User: The target is a PTS EIIA type-4 domain-containing protein from Eubacteriales.

Target sequence: MRYFIFVSHGQLASGMSSALSMLVGTRDNVLHVAFQDGMDAATFRENVEALIHPINNQDEVMVMADLISGSPLATTMELLAQHMDLAHVRAIGGMNLPLAITAIEAEDDPLDDAVSAMIECAVEQVQKFALNTDDSDSDDI

Starting binder: SNYKEKMEELIEKLDAIMEEAKEVLEKSPGDKEKKQKLFNNGKFANRKARATVKQLIRESDDEEAVEEAEELLDEVIEKFEKLKEKLQ

This is the structural model for those sequences.
Amino acid sequence: MRYFIFVSHGQLASGMSSALSMLVGTRDNVLHVAFQDGMDAATFRENVEALIHPINNQDEVMVMADLISGSPLATTMELLAQHMDLAHVRAIGGMNLPLAITAIEAEDDPLDDAVSAMIECAVEQVQKFALNTDDSDSDDI
Amino acid sequence: SNYKEKMEELIEKLDAIMEEAKEVLEKSPGDKEKKQKLFNNGKFANRKARATVKQLIRESDDEEAVEEAEELLDEVIEKFEKLKEKLQ
């Protein structure tokens, strides 16, 4: 099974999970964990350990983090490395909703192909909004 | 039941329209940056629709869920056809 884990500072991870659920429904394989304001590092580690504990070595994990260089991602990857073979794990920082939606669409693709599609879509969907165009852009699909 | 065949047919049509739009974009003269953005937004609408359809069918394959998925795909197909015209 492929698990999707949102990890962040503050409530961003739960917010991503909430928005994704509105678009693609609730899934048991979409997980989230957050380093909350006022939380110590030991508590965060315990929360990550509890979250990943049911994941088997035959499973795959796609981690989506707020920041590529943040401690929430670094700690999560440390604990995954202790828990399973990292050949079955991929991680991306700088998450946005297009990244997460593409992860679900590509869930049956090989991990590296999914990562490539996710990054491509995430970057493509960061755009300056065009306010006053003759063709108002039916790109509001 | 035949709902799976119908869903596969709609997805194939959506893939074909997307590929046609890509070819039109590649041959299109003029402002490629604006047309590239339009194509990228259509590509994302496709991904979003397919992800939603996967979830609807995963939770239930009853007639109501299939109907909802078909309506979503039909809407996306129509928007893609309009997109293809705008790329020309």
């Amino acid at each position: 099974m492929r698990y999707f884990i949102f990890v962040s500072h503050g409530q961003l991870a739960s917010g991503m999970s909430s928005a994704l659920s509105m678009l693609v429904g609730t899934r048991d394989n979409v997980l989230h964990v957050a380093f909350q304001d006022g939380m110590d590092a030991a508590t965060f580690r315990e929360n990550v350990e509890a979250l990943i504990h049911p994941i088997n070595n035959q499973d795959e994990v796609m981690v989506m983090a707020d920041l590529i260089s943040g401690s929430p991602l670094a700690t999560t990857m440390e604990l995954l490395a202790q828990h399973m073979d990292l050949a079955h794990v991929r991680a991306i920082g700088g998450m946005n909703l297009p990244l997460a939606i593409t992860a679900i669409e590509a869930e049956d693709d090989p991990l590296d192909d999914a990562v490539s599609a996710m990054i491509e879509c995430a970057v493509e969907q960061v755009q300056k909004f065009a306010l006053n165009t003759d063709d108002s852009d039916s790109d509001d699909i | 039941s035949n709902y799976k065949e119908k869903m596969e047919e709609l997805i194939e049509k959506l893939d074909a329209i997307m590929e046609e739009a890509k070819e039109v974009l590649e041959k299109s003269p003029g402002d490629k940056e604006k047309k590239q953005k339009l194509f990228n937004n259509g590509k994302f609408a496709n991904r979003k629709a397919r992800a939603t359809v996967k979830q609807l069918i995963r939770e239930s394959d009853d007639e109501e869920a299939v109907e909802e998925a078909e309506e979503l795909l039909d809407e996306v197909i129509e928007k893609f056809e309009k997109l293809k015209e705008k790329l020309q």

All structures and outcomes here are computed, not measured, so real binding may differ.

How does the binder's arginine 58 to tyrosine mutant stack up against the starting design?

Reply: Far behind it in predicted binding. Arg58, on helix 2, forms a salt bridge with target Glu107 and lies against target Arg27 despite their like charges. Tyrosine yields no reliable pose, perhaps because this spot needs a flexible, positive side chain.

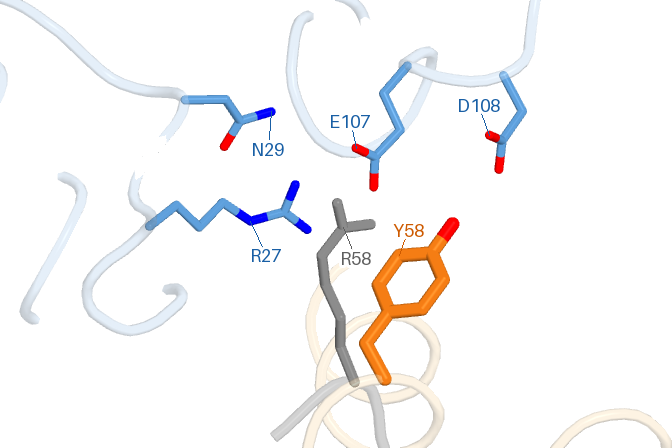
Arginine 58 to tyrosine, overlaid on the earlier pose near Arg27 and Glu107, with the old side chain gray, the new orange and target residues blue. Throughout, dashed lines are the polar contacts of just the one model drawn; the text counts only contacts that most of the models share.

User: Does binding get worse or better with lysine 79 to isoleucine?

Reply: Much worse, most likely. Lys79, on helix 3, rests against target Ile141, and the mutant cannot be placed with confidence. That contact alone doesn't explain so large a drop.

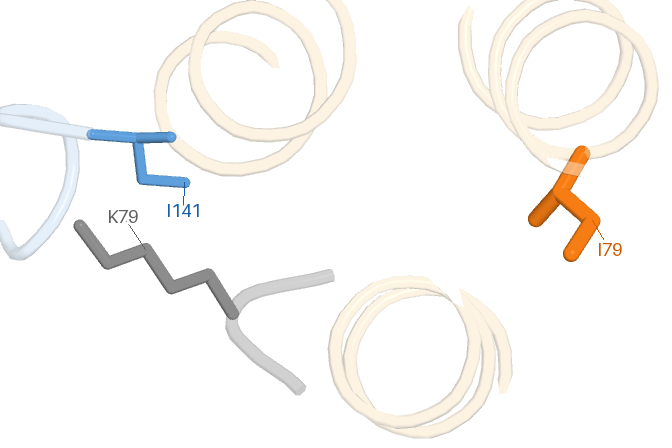
Lysine 79 to isoleucine, overlaid on the earlier pose near target Ile141.

User: What happens when the binder carries phenylalanine 44 to tyrosine?

Reply: Binding probably deteriorates. Both rings sit on helix 2 against target Pro98, Ile101, Cys121 and Gln125, so the added hydroxyl may be unwelcome in this largely nonpolar patch.

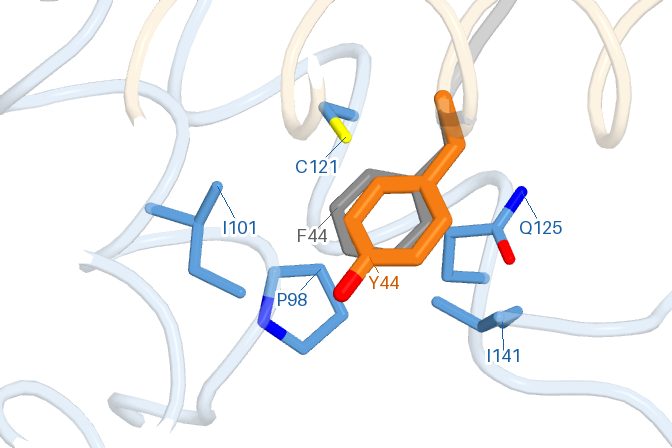
Phenylalanine 44 to tyrosine, with target Pro98, Ile101, Cys121 and Gln125.

User: How does arginine 47 to lysine compare with the working design?

Reply: Roughly level, by prediction, so it isn't kept. Lysine retains this helix 2 position's salt bridge to target Glu105 and its contact with Thr102, but loses Cys121. Elsewhere, binder Lys86 pairs with target Asp137. Either positive side chain seems to serve.

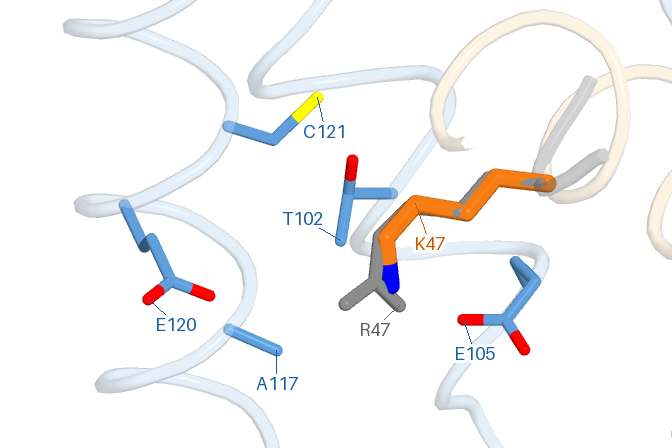
Arginine 47 to lysine, with target Thr102, Glu105 and Cys121.

User: Is binding worse or better with asparagine 41 to threonine plus lysine 54 to aspartate?

Reply: Far worse, most likely. On helix 2, Asn41 hydrogen-bonds to target Gln125 and Gln127, while Lys54 bonds to the target's Glu105 backbone and pairs with Asp108. No dependable pose emerges for the mutant. Threonine may fall short and aspartate may repel the acidic patch, but their effects can't be separated.

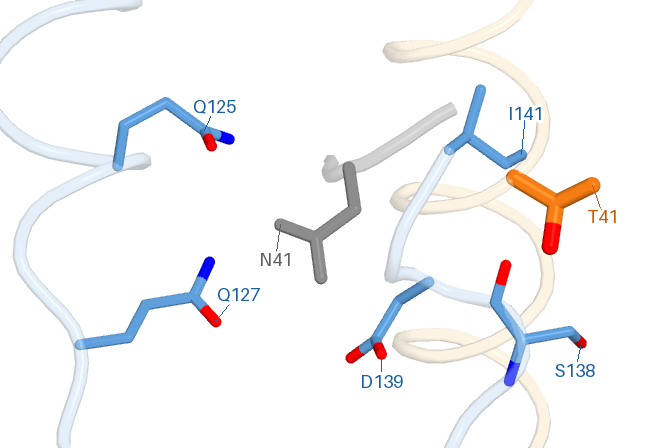
Asparagine 41 to threonine, overlaid on the earlier pose near target Gln125 and Gln127.

User: What happens with glutamate 23 to lysine together with lysine 48 to threonine?

Reply: Binding probably improves, and this becomes the working design. Binder position 23, on helix 1, has no lasting target contact either way. On helix 2, Lys48 lies against target Ile101, whereas threonine only grazes Ile101 and Val24. The pose shifts: binder Lys6 gains a hydrogen bond to the target's Met22 backbone, and binder Lys79 leaves Ile141. This mutant alone can't show which mutation helps.

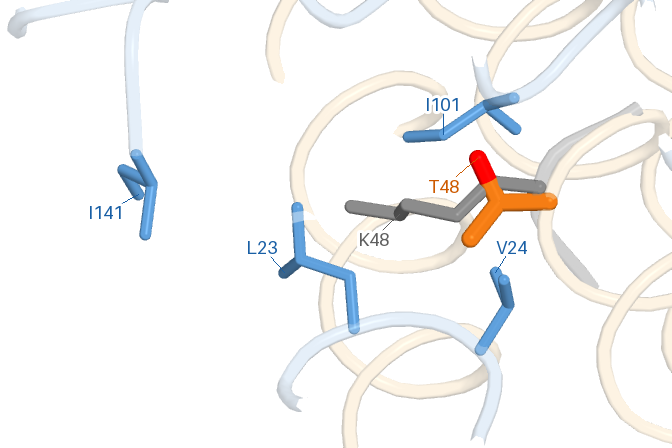
Lysine 48 to threonine, with target Val24 and Ile101.

User: How does threonine 52 to valine stack up?

Reply: Ahead in predicted binding, so it is carried forward. Thr52, on helix 2, now only brushes target Leu23 and Val24, while valine packs against Val24. Replacing a hydroxyl with a methyl plausibly suits that greasy surface.

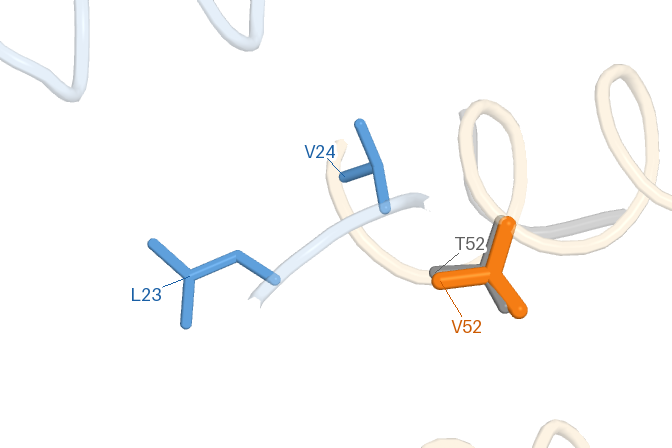
Threonine 52 to valine, with target Leu23 and Val24.

User: Does binding get worse or better with threonine 48 back to lysine?

Reply: Worse, most likely, so Thr48 stays. Both residues contact target Ile101, but the pose shifts: binder Arg47 gains target Cys121, and binder Lys6 loses target Leu23. This suggests threonine contributed to the earlier gain, perhaps by fitting a nonpolar surface better than a long, charged chain.

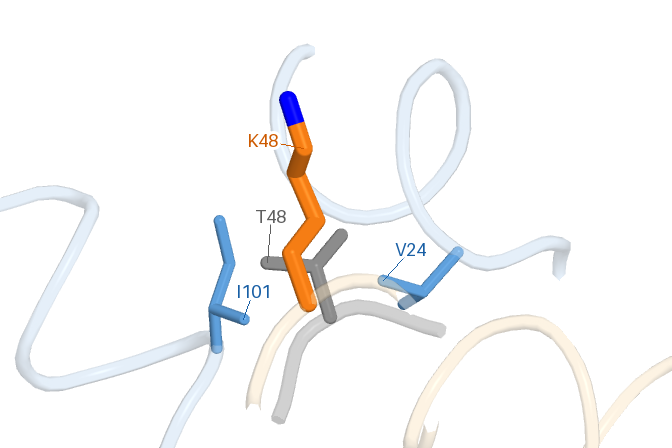
Threonine 48 to lysine, with target Val24 and Ile101.

User: What does lysine 43 to histidine do to binding?

Reply: It probably weakens it. Lys43, on helix 2, forms salt bridges with target Glu120 and Glu124. Histidine makes no steady contact, presumably because it is shorter and mostly uncharged.

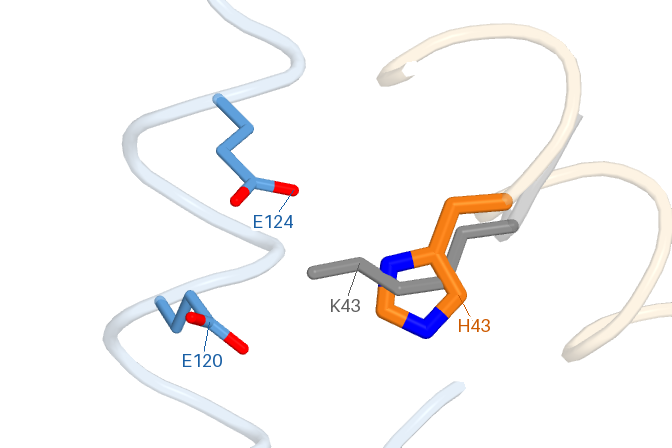
Lysine 43 to histidine, with target Glu120 and Glu124.

User: Where does arginine 58 to lysine stand against the working design?

Reply: About level in the predictions, so Arg58 remains. Arginine now pairs with target Asp28, while lysine pairs with Glu107 and leans on Arg27. Each finds an acidic partner, which an uncharged tyrosine could not do through a salt bridge.

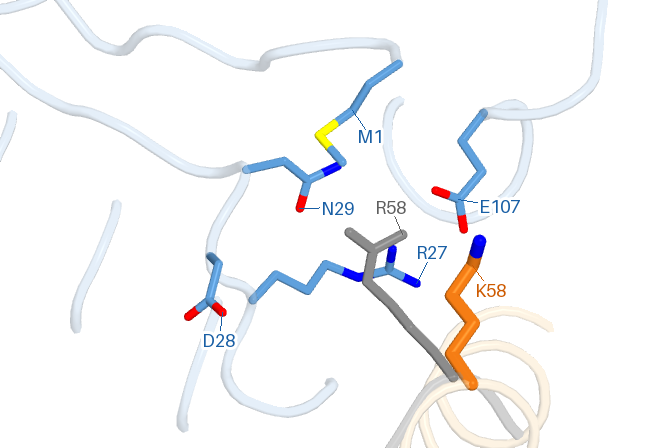
Arginine 58 to lysine, with target Arg27, Asp28 and Glu107.

User: Is binding worse or better with glutamine 55 to serine?

Reply: Better, most likely, and Ser55 joins the working design. Gln55, on helix 2, lies across target Val24, Gly25 and Arg27, hydrogen-bonding to Arg27 and the Thr26 backbone. Serine keeps its hold on Arg27 and bonds to the Val24 backbone instead. Binder Lys6 also gains target Val24, and binder Arg58 gains target Asn29, so the smaller residue may let the surfaces settle together.

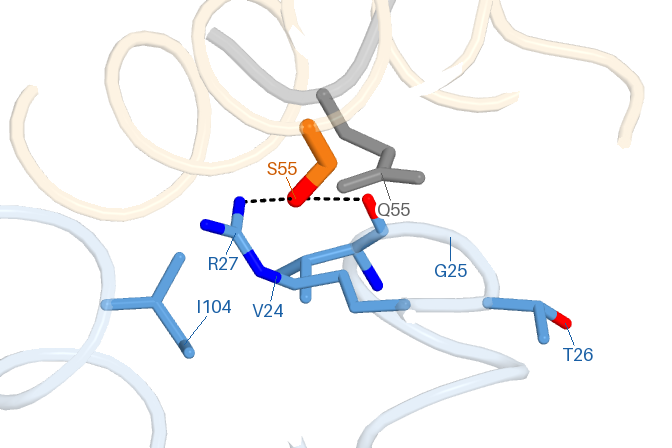
Glutamine 55 to serine, with target Val24, Gly25, Thr26 and Arg27.

User: What happens with lysine 23 to arginine?

Reply: Binding probably stays level, and Lys23 is retained. Neither residue engages the target steadily from helix 1, and the charge is unchanged.

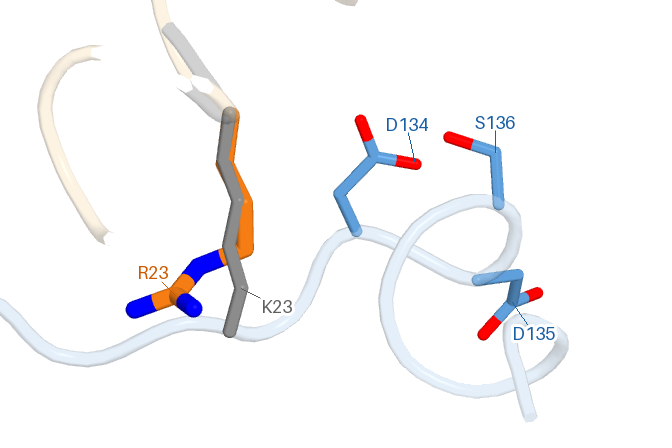
Lysine 23 to arginine, with target Asp134, Asp135 and Ser136.

User: How does lysine 37 to glutamine with asparagine 40 to tyrosine compare?

Reply: Roughly level, as modelled, so neither is adopted. Both sit on helix 2. Glutamine still touches target Gln127 but lacks lysine's hydrogen bond to the Lys128 backbone. Tyrosine keeps asparagine's contact with target Glu124 and its backbone bond to Gln125. Binder Asn41 loses its own bond to Gln125, at no evident cost.

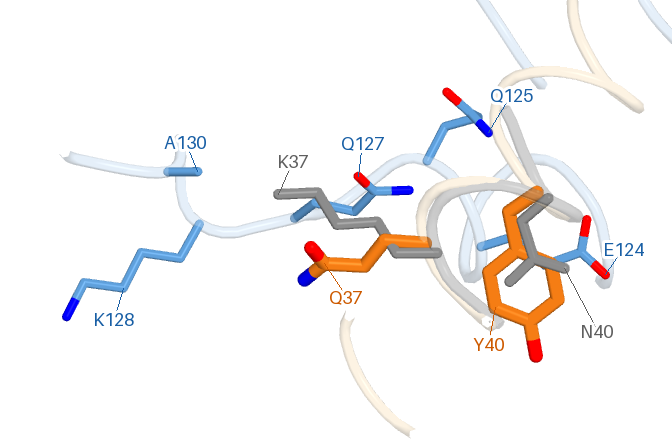
Lysine 37 to glutamine and asparagine 40 to tyrosine, with target Glu124, Gln125, Gln127 and Lys128.

User: Does binding get worse or better with methionine 18 to aspartate plus phenylalanine 44 to leucine?

Reply: Most likely neither, and the working design stands. Position 18, on helix 1, has no persistent target contact before or after. Leucine keeps target Pro98, Ile101 and Gln125 but loses Cys121. Binder Arg47 gains a salt bridge to target Glu120, while binder Asn41 lets go of Gln125.

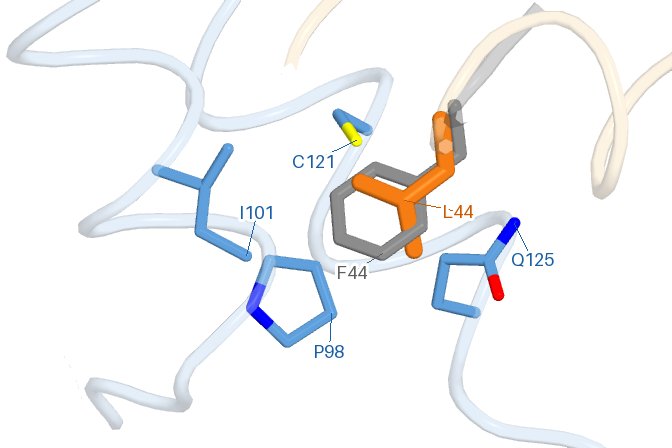
Phenylalanine 44 to leucine, with target Pro98, Ile101, Cys121 and Gln125.

User: What happens with phenylalanine 44 to leucine alone?

Reply: Binding probably holds steady, so Phe44 stays. Again the contact with target Cys121 goes, and binder Arg47 pairs with target Glu120. Given tyrosine's result, being nonpolar seems to matter more here than being aromatic.

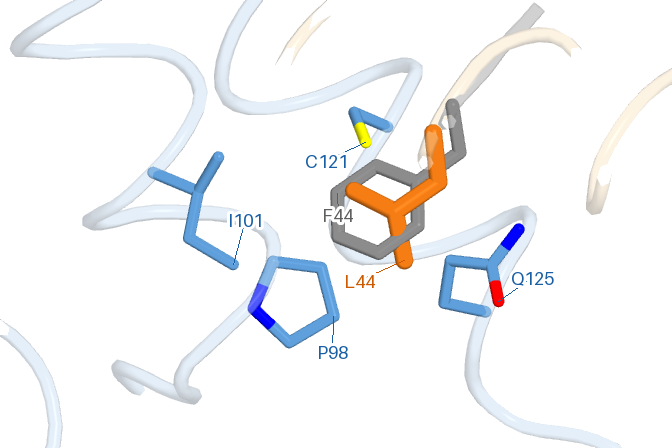
Phenylalanine 44 to leucine, with target Pro98, Ile101, Cys121 and Gln125.

User: How does asparagine 40 to tyrosine fare by itself?

Reply: About even in predicted binding, and it isn't kept. Contact with target Glu124 persists, though binder Asn41 again loses target Gln125. Position 40 bonds to Gln125 through its own backbone, which may explain why it tolerates a different side chain.

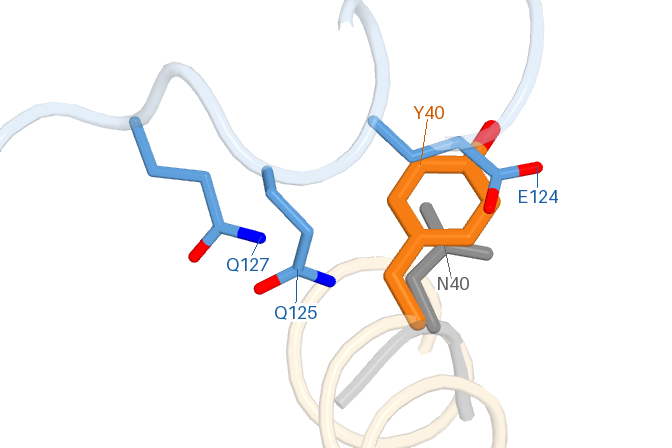
Asparagine 40 to tyrosine, with target Glu124, Gln125 and Gln127.

User: Is binding worse or better with just lysine 37 to glutamine?

Reply: Most likely neither, so Lys37 remains. Glutamine only skims target Gln127 and gives up the bond to the Lys128 backbone, suggesting these contacts add little.

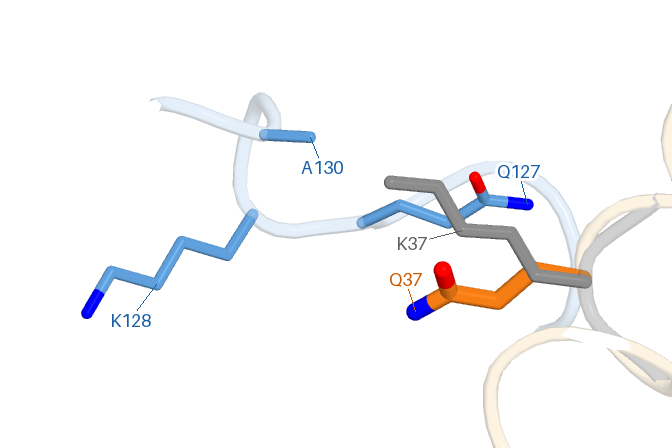
Lysine 37 to glutamine, with target Gln127 and Lys128.

User: Which design is best overall, and what does this target want?

Reply: The best carries glutamate 23 to lysine, lysine 48 to threonine, threonine 52 to valine and glutamine 55 to serine. It has a confidently modelled interface and is predicted to bind far better than the start.

Final binder: SNYKEKMEELIEKLDAIMEEAKKVLEKSPGDKEKKQKLFNNGKFANRTARAVVKSLIRESDDEEAVEEAEELLDEVIEKFEKLKEKLQ

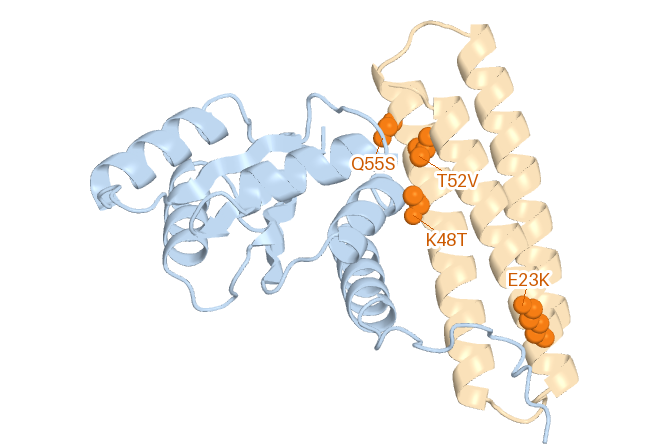
The final complex, with the target pale blue, the binder pale orange and the side chains that differ from the start as orange spheres.

The predictions favor an interface carried by binder helix 2, with nonpolar or compact residues in the middle: phenylalanine or leucine at 44 against target Pro98 and Ile101, threonine at 48 against Ile101, and valine at 52 beside Ala51 against Val24. Serine at 55 suits the target's Val24 backbone and Arg27.

Around these, they favor positive side chains facing the target's acids: lysine at 43 for Glu120 and Glu124, and arginine or lysine at 47 for Glu105 and at 58 for Asp28 or Glu107. Binder Asn41 and Lys54 are safest kept, though they were only changed together. Positions 23, 37 and 40 tolerate the alternatives tried.

The predictions argue against tyrosine at 44 or 58, histidine at 43, lysine at 48, isoleucine at 79, and threonine at 41 combined with aspartate at 54.